The target is a lipid/polyisoprenoid-binding YceI-like domain-containing protein from Erythrobacteraceae, possibly a single domain of it. Its sequence is: MSPRRRLSATLAALTAASLAWTSPLGAAVPSVRIVPESDLRFGTFMVFGSGSRTVSATGLVTDNSIVALEGNPTGPARFTVSYDRGNESNHILDIELDVVVSPVDRTVLGGVEGRLSAFQTDLSGAGAIVPGRPIRVRLRNCRNRVCSQSFSVGARLDVTRSYGGADLVIPIPVDAAVVSVIRQTR

The site consists mostly of loops, spanning D39 to F48, S65 to N72 and Y163 to G165, together with strand residues such as V112, R161 and A166 to L168.

The binder is a 66-residue minibinder that starts as: MTLRELFDLHAGPPDEDPPGNRVRAPDSIDENIAFIELALPLVKPEDRPLFERALAEFRAERAALQ

Computed backbone of the complex, before any changes:
Amino acid sequence: MSPRRRLSATLAALTAASLAWTSPLGAAVPSVRIVPESDLRFGTFMVFGSGSRTVSATGLVTDNSIVALEGNPTGPARFTVSYDRGNESNHILDIELDVVVSPVDRTVLGGVEGRLSAFQTDLSGAGAIVPGRPIRVRLRNCRNRVCSQSFSVGARLDVTRSYGGADLVIPIPVDAAVVSVIRQTR
Amino acid sequence: MTLRELFDLHAGPPDEDPPGNRVRAPDSIDENIAFIELALPLVKPEDRPLFERALAEFRAERAALQ
Repeated sequence: MSPRRRLSATLAALTAASLAWTSPLGAAVPSVRIVPESDLRFGTFMVFGSGSRTVSATGLVTDNSIVALEGNPTGPARFTVSYDRGNESNHILDIELDVVVSPVDRTVLGGVEGRLSAFQTDLSGAGAIVPGRPIRVRLRNCRNRVCSQSFSVGARLDVTRSYGGADLVIPIPVDAAVVSVIRQTR
Repeated sequence: MTLRELFDLHAGPPDEDPPGNRVRAPDSIDENIAFIELALPLVKPEDRPLFERALAEFRAERAALQ
């Protein structure tokens, strides 16, 4: 009979530096932002050893060696990438951005391990995502101060369990950078 | 009893507001076997082969442990 040792997960409740940096409203300089609109959701399901669920960028669900249960909804993650020109131009702009999905480590909680793979997006016509590889996004004919595009990210979740169950949370890190800004002439 | 009701009985409540990714499984070989034996009359036909394969695999594993 082995005693269960809870790790003394002490709450060092301090301080992941609650630096909500106050972003300047109506920034005077150009900026780019990614806003997460909804999480990638795989819902509730049962697995007996190993299994997988894929949620596509369009929301199609494909299962292998799992049994779906009612409960939480499924759906792709959604993001909005925005370029705010600030005070720099009144021209119509053509903007190129690079969007990057970073590699996602496996998550272990209790006796359950989850791993994301096979990332996909509806950017550039439902393409596959290679984590760490930029995806070029073009915002054309941007007339407003802020120009944006929404997109979805789907993935496959592989689950392996040795004991118990888990509520897994696996964030998807997404970043963007400006590649070019071109003022339209005529 | 439905399969969802059997699952909820075995898995217990979620820890907090659902995060959208809930996975539950029995804790031991004997629990897996008992769960599958109770579930088989309740499963949809398309899920039955999965449960039957899992049952056979767990029974083989238990036999190997003696």

Its first helix lies against the target's M46 and L69, a short strand pairs with the target backbone at F42, G43, A166 and L168, and its second and third helices gather around the target's M46, F48 and V67. All structures and effects on binding described here are computed rather than measured. Each variant is made from the working design, the best so far, and compared with it.

The first variant, R24N, changes a loop arginine just past the binder's strand that forms a salt bridge with the target's D167. R24N is predicted to impair binding. No reliable bound structure emerges. Asparagine is shorter and neutral, so the loss of reach or charge may matter, although that need not make this particular salt bridge essential.

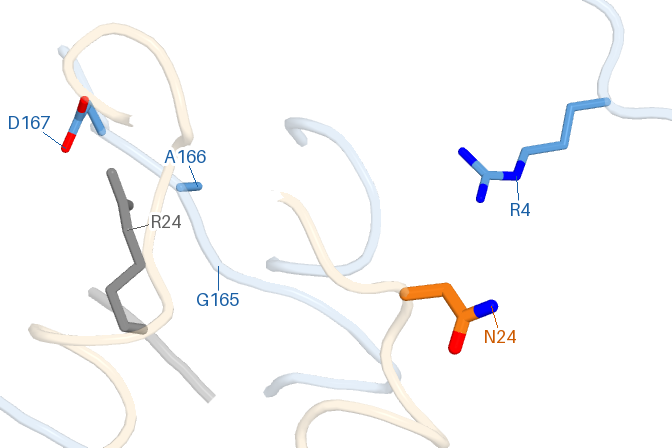
R24N laid onto the earlier pose near the target's D167, with the old side chain gray, the new one orange and target residues blue. Here and below, any dashes link polar atoms that lie close in one sampled model; some don't hold up in repeat predictions, and the text doesn't count them.

N32S shortens a residue in the binder's second helix that hydrogen bonds to the target's R161. This variant is predicted to bind about as strongly as the working design. The serine finds no lasting partner, and the binder shifts, bringing its V23 against the target's V112 and separating its R24 from the target's D167. Neither the hydrogen bond nor the salt bridge appears indispensable in this pose. N32 is retained.

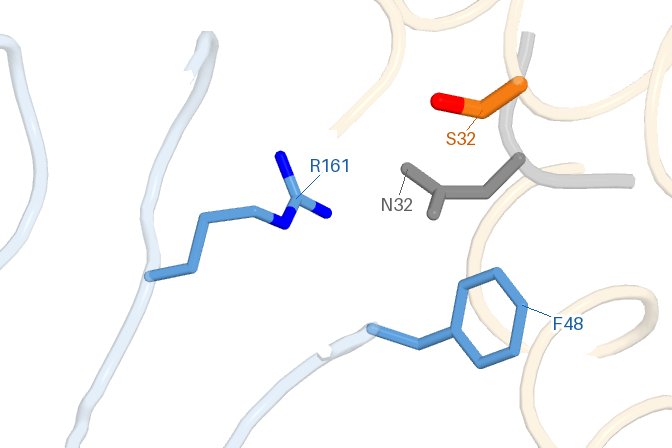
N32S beside the target's F48 and R161.

In the binder's strand, R22 pairs with the backbone of the target's G43 and rests against T44. R22S, compared with the working design, is predicted to reduce affinity. The model cannot place this variant with confidence. Serine can make the same backbone bonds, so the likelier loss is the long side chain covering T44, or its charge.

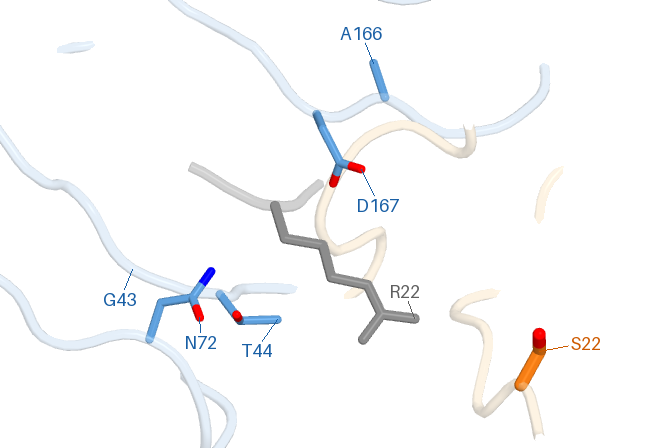
R22S laid onto the earlier pose near the target's G43, T44 and D167.

D47L replaces an aspartate in the binder's third helix that touches the target's V67. It is expected to weaken binding, and the binding mode becomes uncertain. Leucine might seem the better partner for valine, and the contacts do not explain the result.

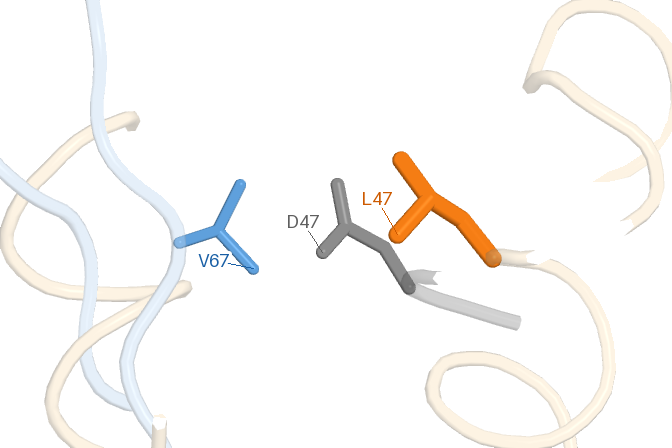
D47L laid onto the earlier pose beside the target's V67.

The next variant combines P26A, L50Q and F51D. The backbone of the binder's loop residue P26 bonds to the target's R161, while in the third helix L50 lies on the target's S65 and I66, and F51 on M46, F48 and V67. This binder is expected to bind more weakly than the working design, and it has no dependable pose. Burying a charge among nonpolar groups is costly, which makes F51D a suspect, but the mutations cannot be judged separately.

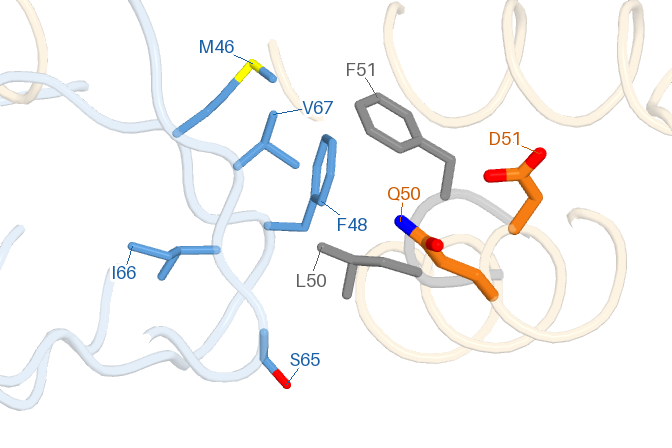
F51D and L50Q laid onto the earlier pose against the target's M46, F48 and S65 to V67.

N21E alters a strand residue of the binder that hydrogen bonds to the backbone of the target's F42 and L168. It is predicted to lower affinity, leaving the complex poorly defined. A longer, charged side chain may be hard to accommodate where the backbones meet.

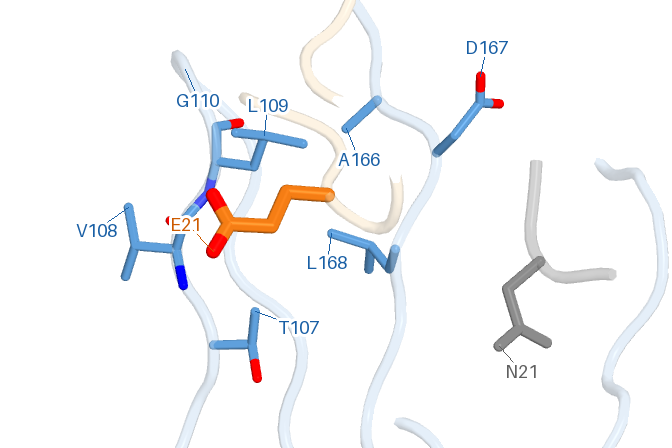
N21E laid onto the earlier pose near the target's T107 to G110 and A166 to L168.

R4E reverses a charge in the binder's first helix, where arginine leans on the target's L69 and bonds to the backbone of E70. R4E is predicted to improve binding. The glutamate keeps both interactions and also packs against E70, despite their like charges. The pose shifts so that the binder's V23, R24 and L50 reach the target's V112, T44 and F48, respectively, while R24 leaves D167 and D47 leaves V67. The gain plausibly comes from this reseating rather than from local electrostatics. The variant becomes the working design.

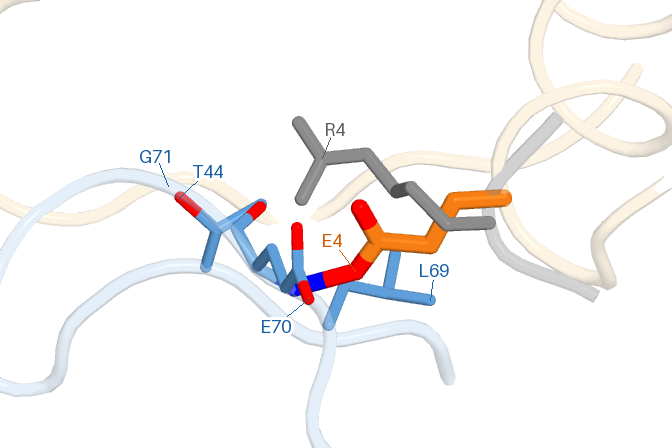
R4E beside the target's L69, E70 and G71.

N21K returns to the binder's strand asparagine, which now both bonds to and nestles against the target's F42 and L168. This variant is computed to bind more weakly than the working design, with no convincing pose. Since glutamate and lysine both do poorly, the difficulty is probably length or burial of a charge, whatever its sign.

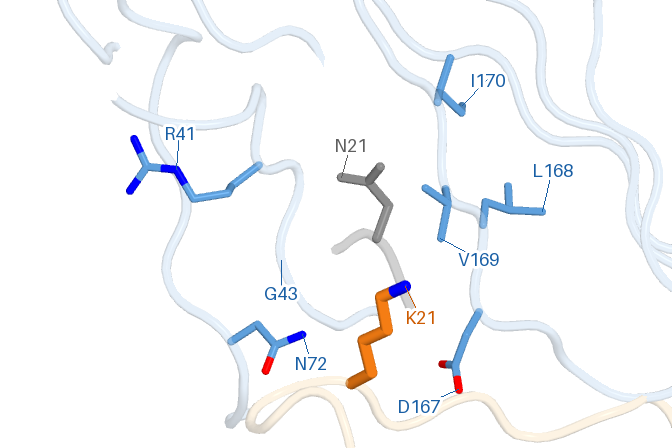
N21K laid onto the earlier pose near the target's R41, G43 and D167 to I170.

E4D and L50S together shorten the binder's contact with the target's L69 and E70 and remove the leucine lying on F48, S65 and I66. The pair is predicted to reduce affinity sharply, and no trustworthy complex results. Both variants with a polar residue at position 50 have suffered, which suggests a need for nonpolar bulk, though neither isolates that change.

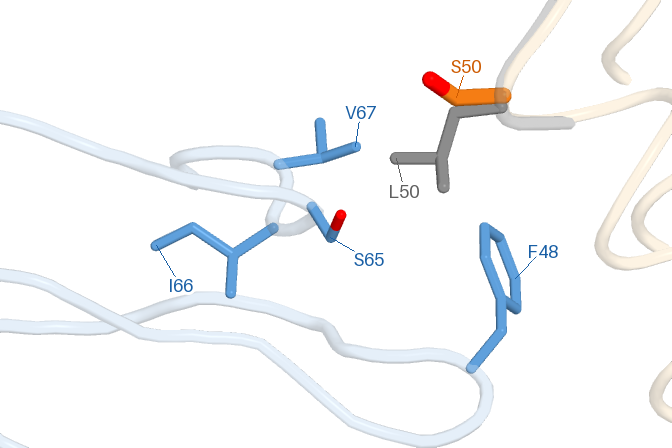
L50S laid onto the earlier pose beside the target's F48 and S65 to V67.

F58K replaces a ring in the binder's third helix that meets the target's F48. It is predicted to impair binding, and the binder's placement is uncertain. Lysine offers no flat aromatic face and may bring positive charge near the target's R161.

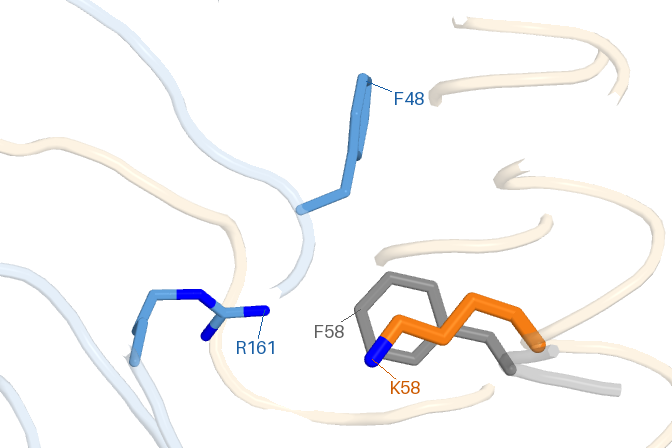
F58K near the target's F48 and R161.

P18V, A25M and A34R are made together. In the binder's loops, P18 touches the target's N72 and A25 touches R161, whereas A34 in the second helix has no regular partner. This binder is expected to bind more strongly than the working design. Its V18 lies against the target's D167, M25 extends over M46 and F48 while still touching R161, and R34 makes no consistent contact. Methionine filling out the nonpolar patch is an attractive explanation, but it is not tested alone. All three mutations are carried forward.

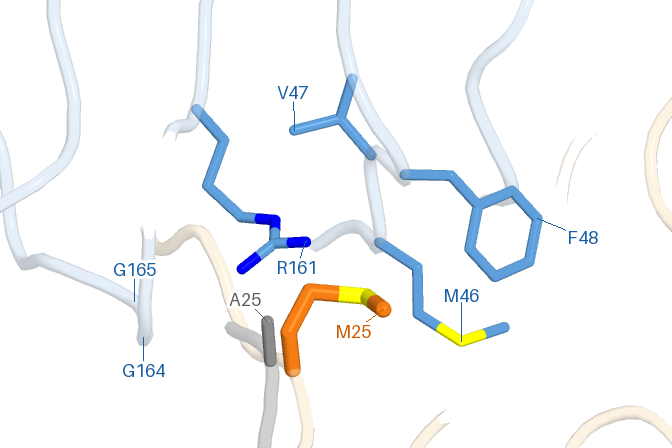
A25M among the target's M46, V47, F48 and R161.

V23Q changes the binder's strand valine, which sits among the target's F45, V112 and G165 and pairs with the backbone of A166. It is predicted to reduce affinity greatly. The binder moves, the glutamine touches only the target's G110, and the binder's N21 loses its bond to the target's F42. This pocket apparently needs a compact nonpolar group, and valine's preference for strands may also help hold the pairing.

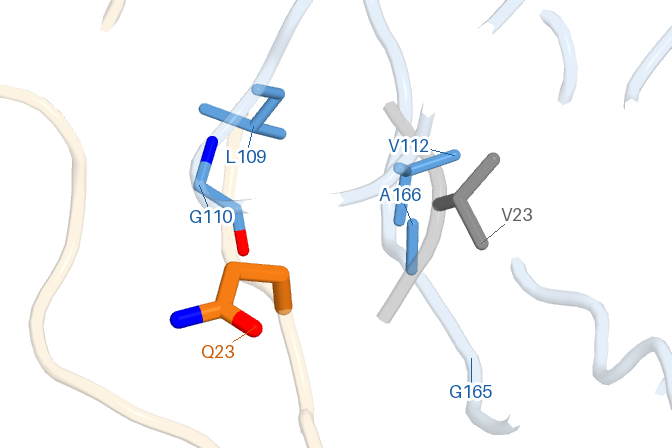
V23Q near the target's G110, V112 and A166, with the earlier binder laid onto the new pose.

V18T swaps a methyl for a hydroxyl on the binder's loop valine beside the target's D167. It is computed to weaken binding. Threonine touches the same residue, so the contacts offer no clear reason, though a hydroxyl may be costly to shield from water without a new hydrogen bond.

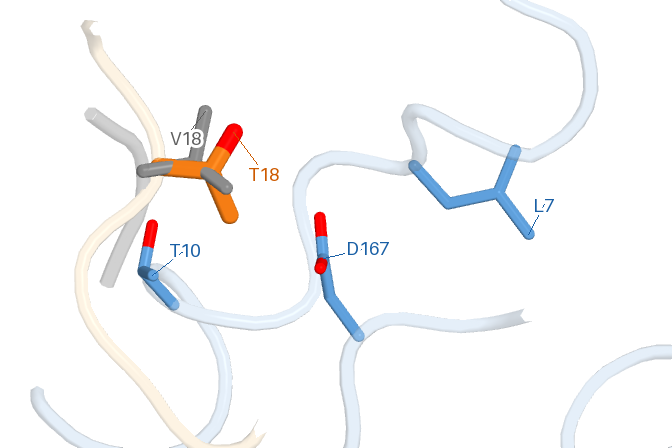
V18T near the target's L7, T10 and D167.

P19A and N21G act at the entrance to the binder's strand, where P19 only grazes the target's D167 and V169, and N21 bonds to F42 and L168. This variant is computed to bind more strongly than the working design. Its A19 meets the target's D39, and G21 keeps the backbone pairing with L168. The binder's D17 gains a salt bridge to the target's R41, and the backbones of its V18 and G20 bond to the target's R41 and L40, respectively. Removing the proline ring and the asparagine side chain may let the loop settle closer, consistent with the poor showing of long residues at 21. Both mutations are kept, and they share the credit.

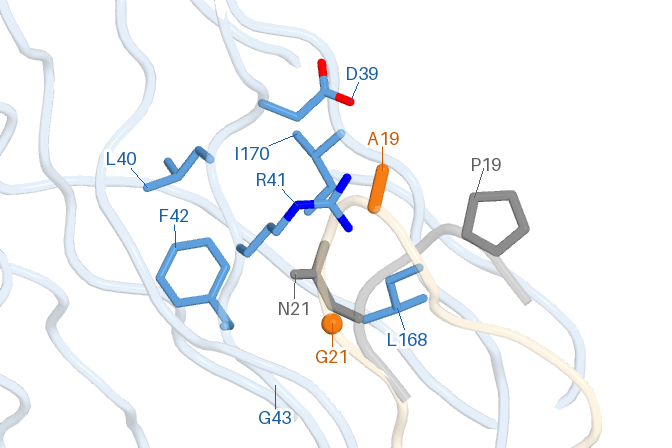
N21G and P19A along the target's D39 to G43 and L168.

G20L and F35I change the binder's glycine that pairs with the target's L40 and F42, and the second-helix ring resting on the target's M46. Together they are predicted to lower affinity markedly. The leucine touches the target's D39 and V169, but the bond to L40 and the loop's links to R41 disappear, and the isoleucine fails to hold M46. Either a displaced loop or the missing ring could be responsible.

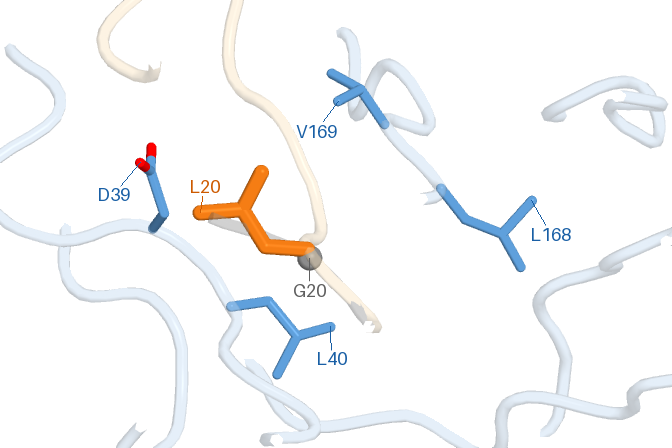
G20L near the target's D39, L40, L168 and V169.

F7L replaces the ring in the binder's first helix that lies on the target's M46. It is expected to improve binding. Leucine keeps that contact, and the binder's L50 and F58 regain contact with the target's F48. The smaller side chain may let the helices sit more snugly, and it is retained.

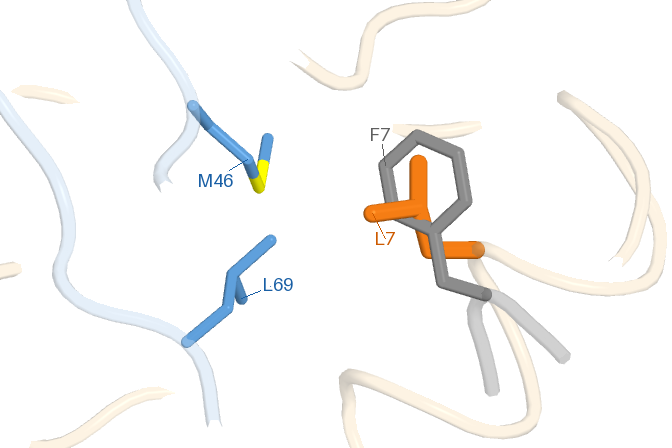
F7L beside the target's M46 and L69.

This last variant is the best overall, with a confidently modelled interface and far stronger predicted binding than the start. It carries R4E, F7L, P18V, P19A, N21G, A25M and A34R, and its sequence is: MTLEELLDLHAGPPDEDVAGGRVRMPDSIDENIRFIELALPLVKPEDRPLFERALAEFRAERAALQ

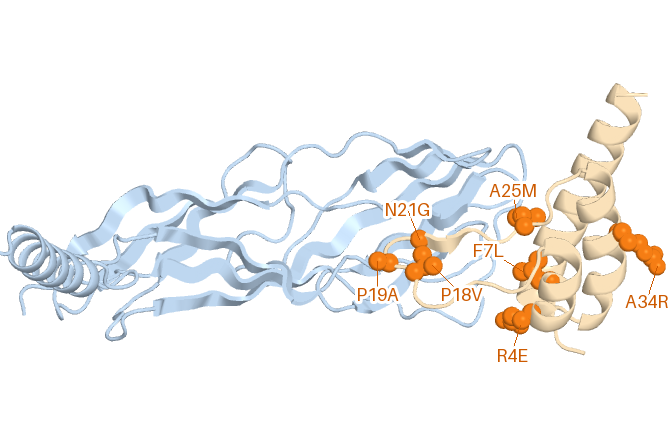
The final complex, with the target pale blue, the binder pale orange and side chains that differ from the start as orange spheres.

For this target, the predictions favor a binder whose residues 20 to 24 pair with the target backbone at F42, G43, F45, A166 and L168. Small residues suit binder positions 19 to 21, and valine does better than threonine at 18. Position 23 needs a compact nonpolar side chain for the target's F45 and V112. Arginines are preferred at 22 and 24, both ending up against the target's T44, with R22 supplying the salt bridge to D167.

The predictions also favor nonpolar cover over the target's M46 and F48, provided by the binder's L7, M25, F35, I36, L50, F51, A54 and F58, although only 7 and 58 are tested singly. Glutamate is preferred to arginine at binder position 4, beside the target's L69. The changes to avoid are long charged residues at 21, a polar residue at 23, leucine at 47, lysine at 58 and, less certainly, bulk at 20, loss of the ring at 35, or polar groups at 50 and 51.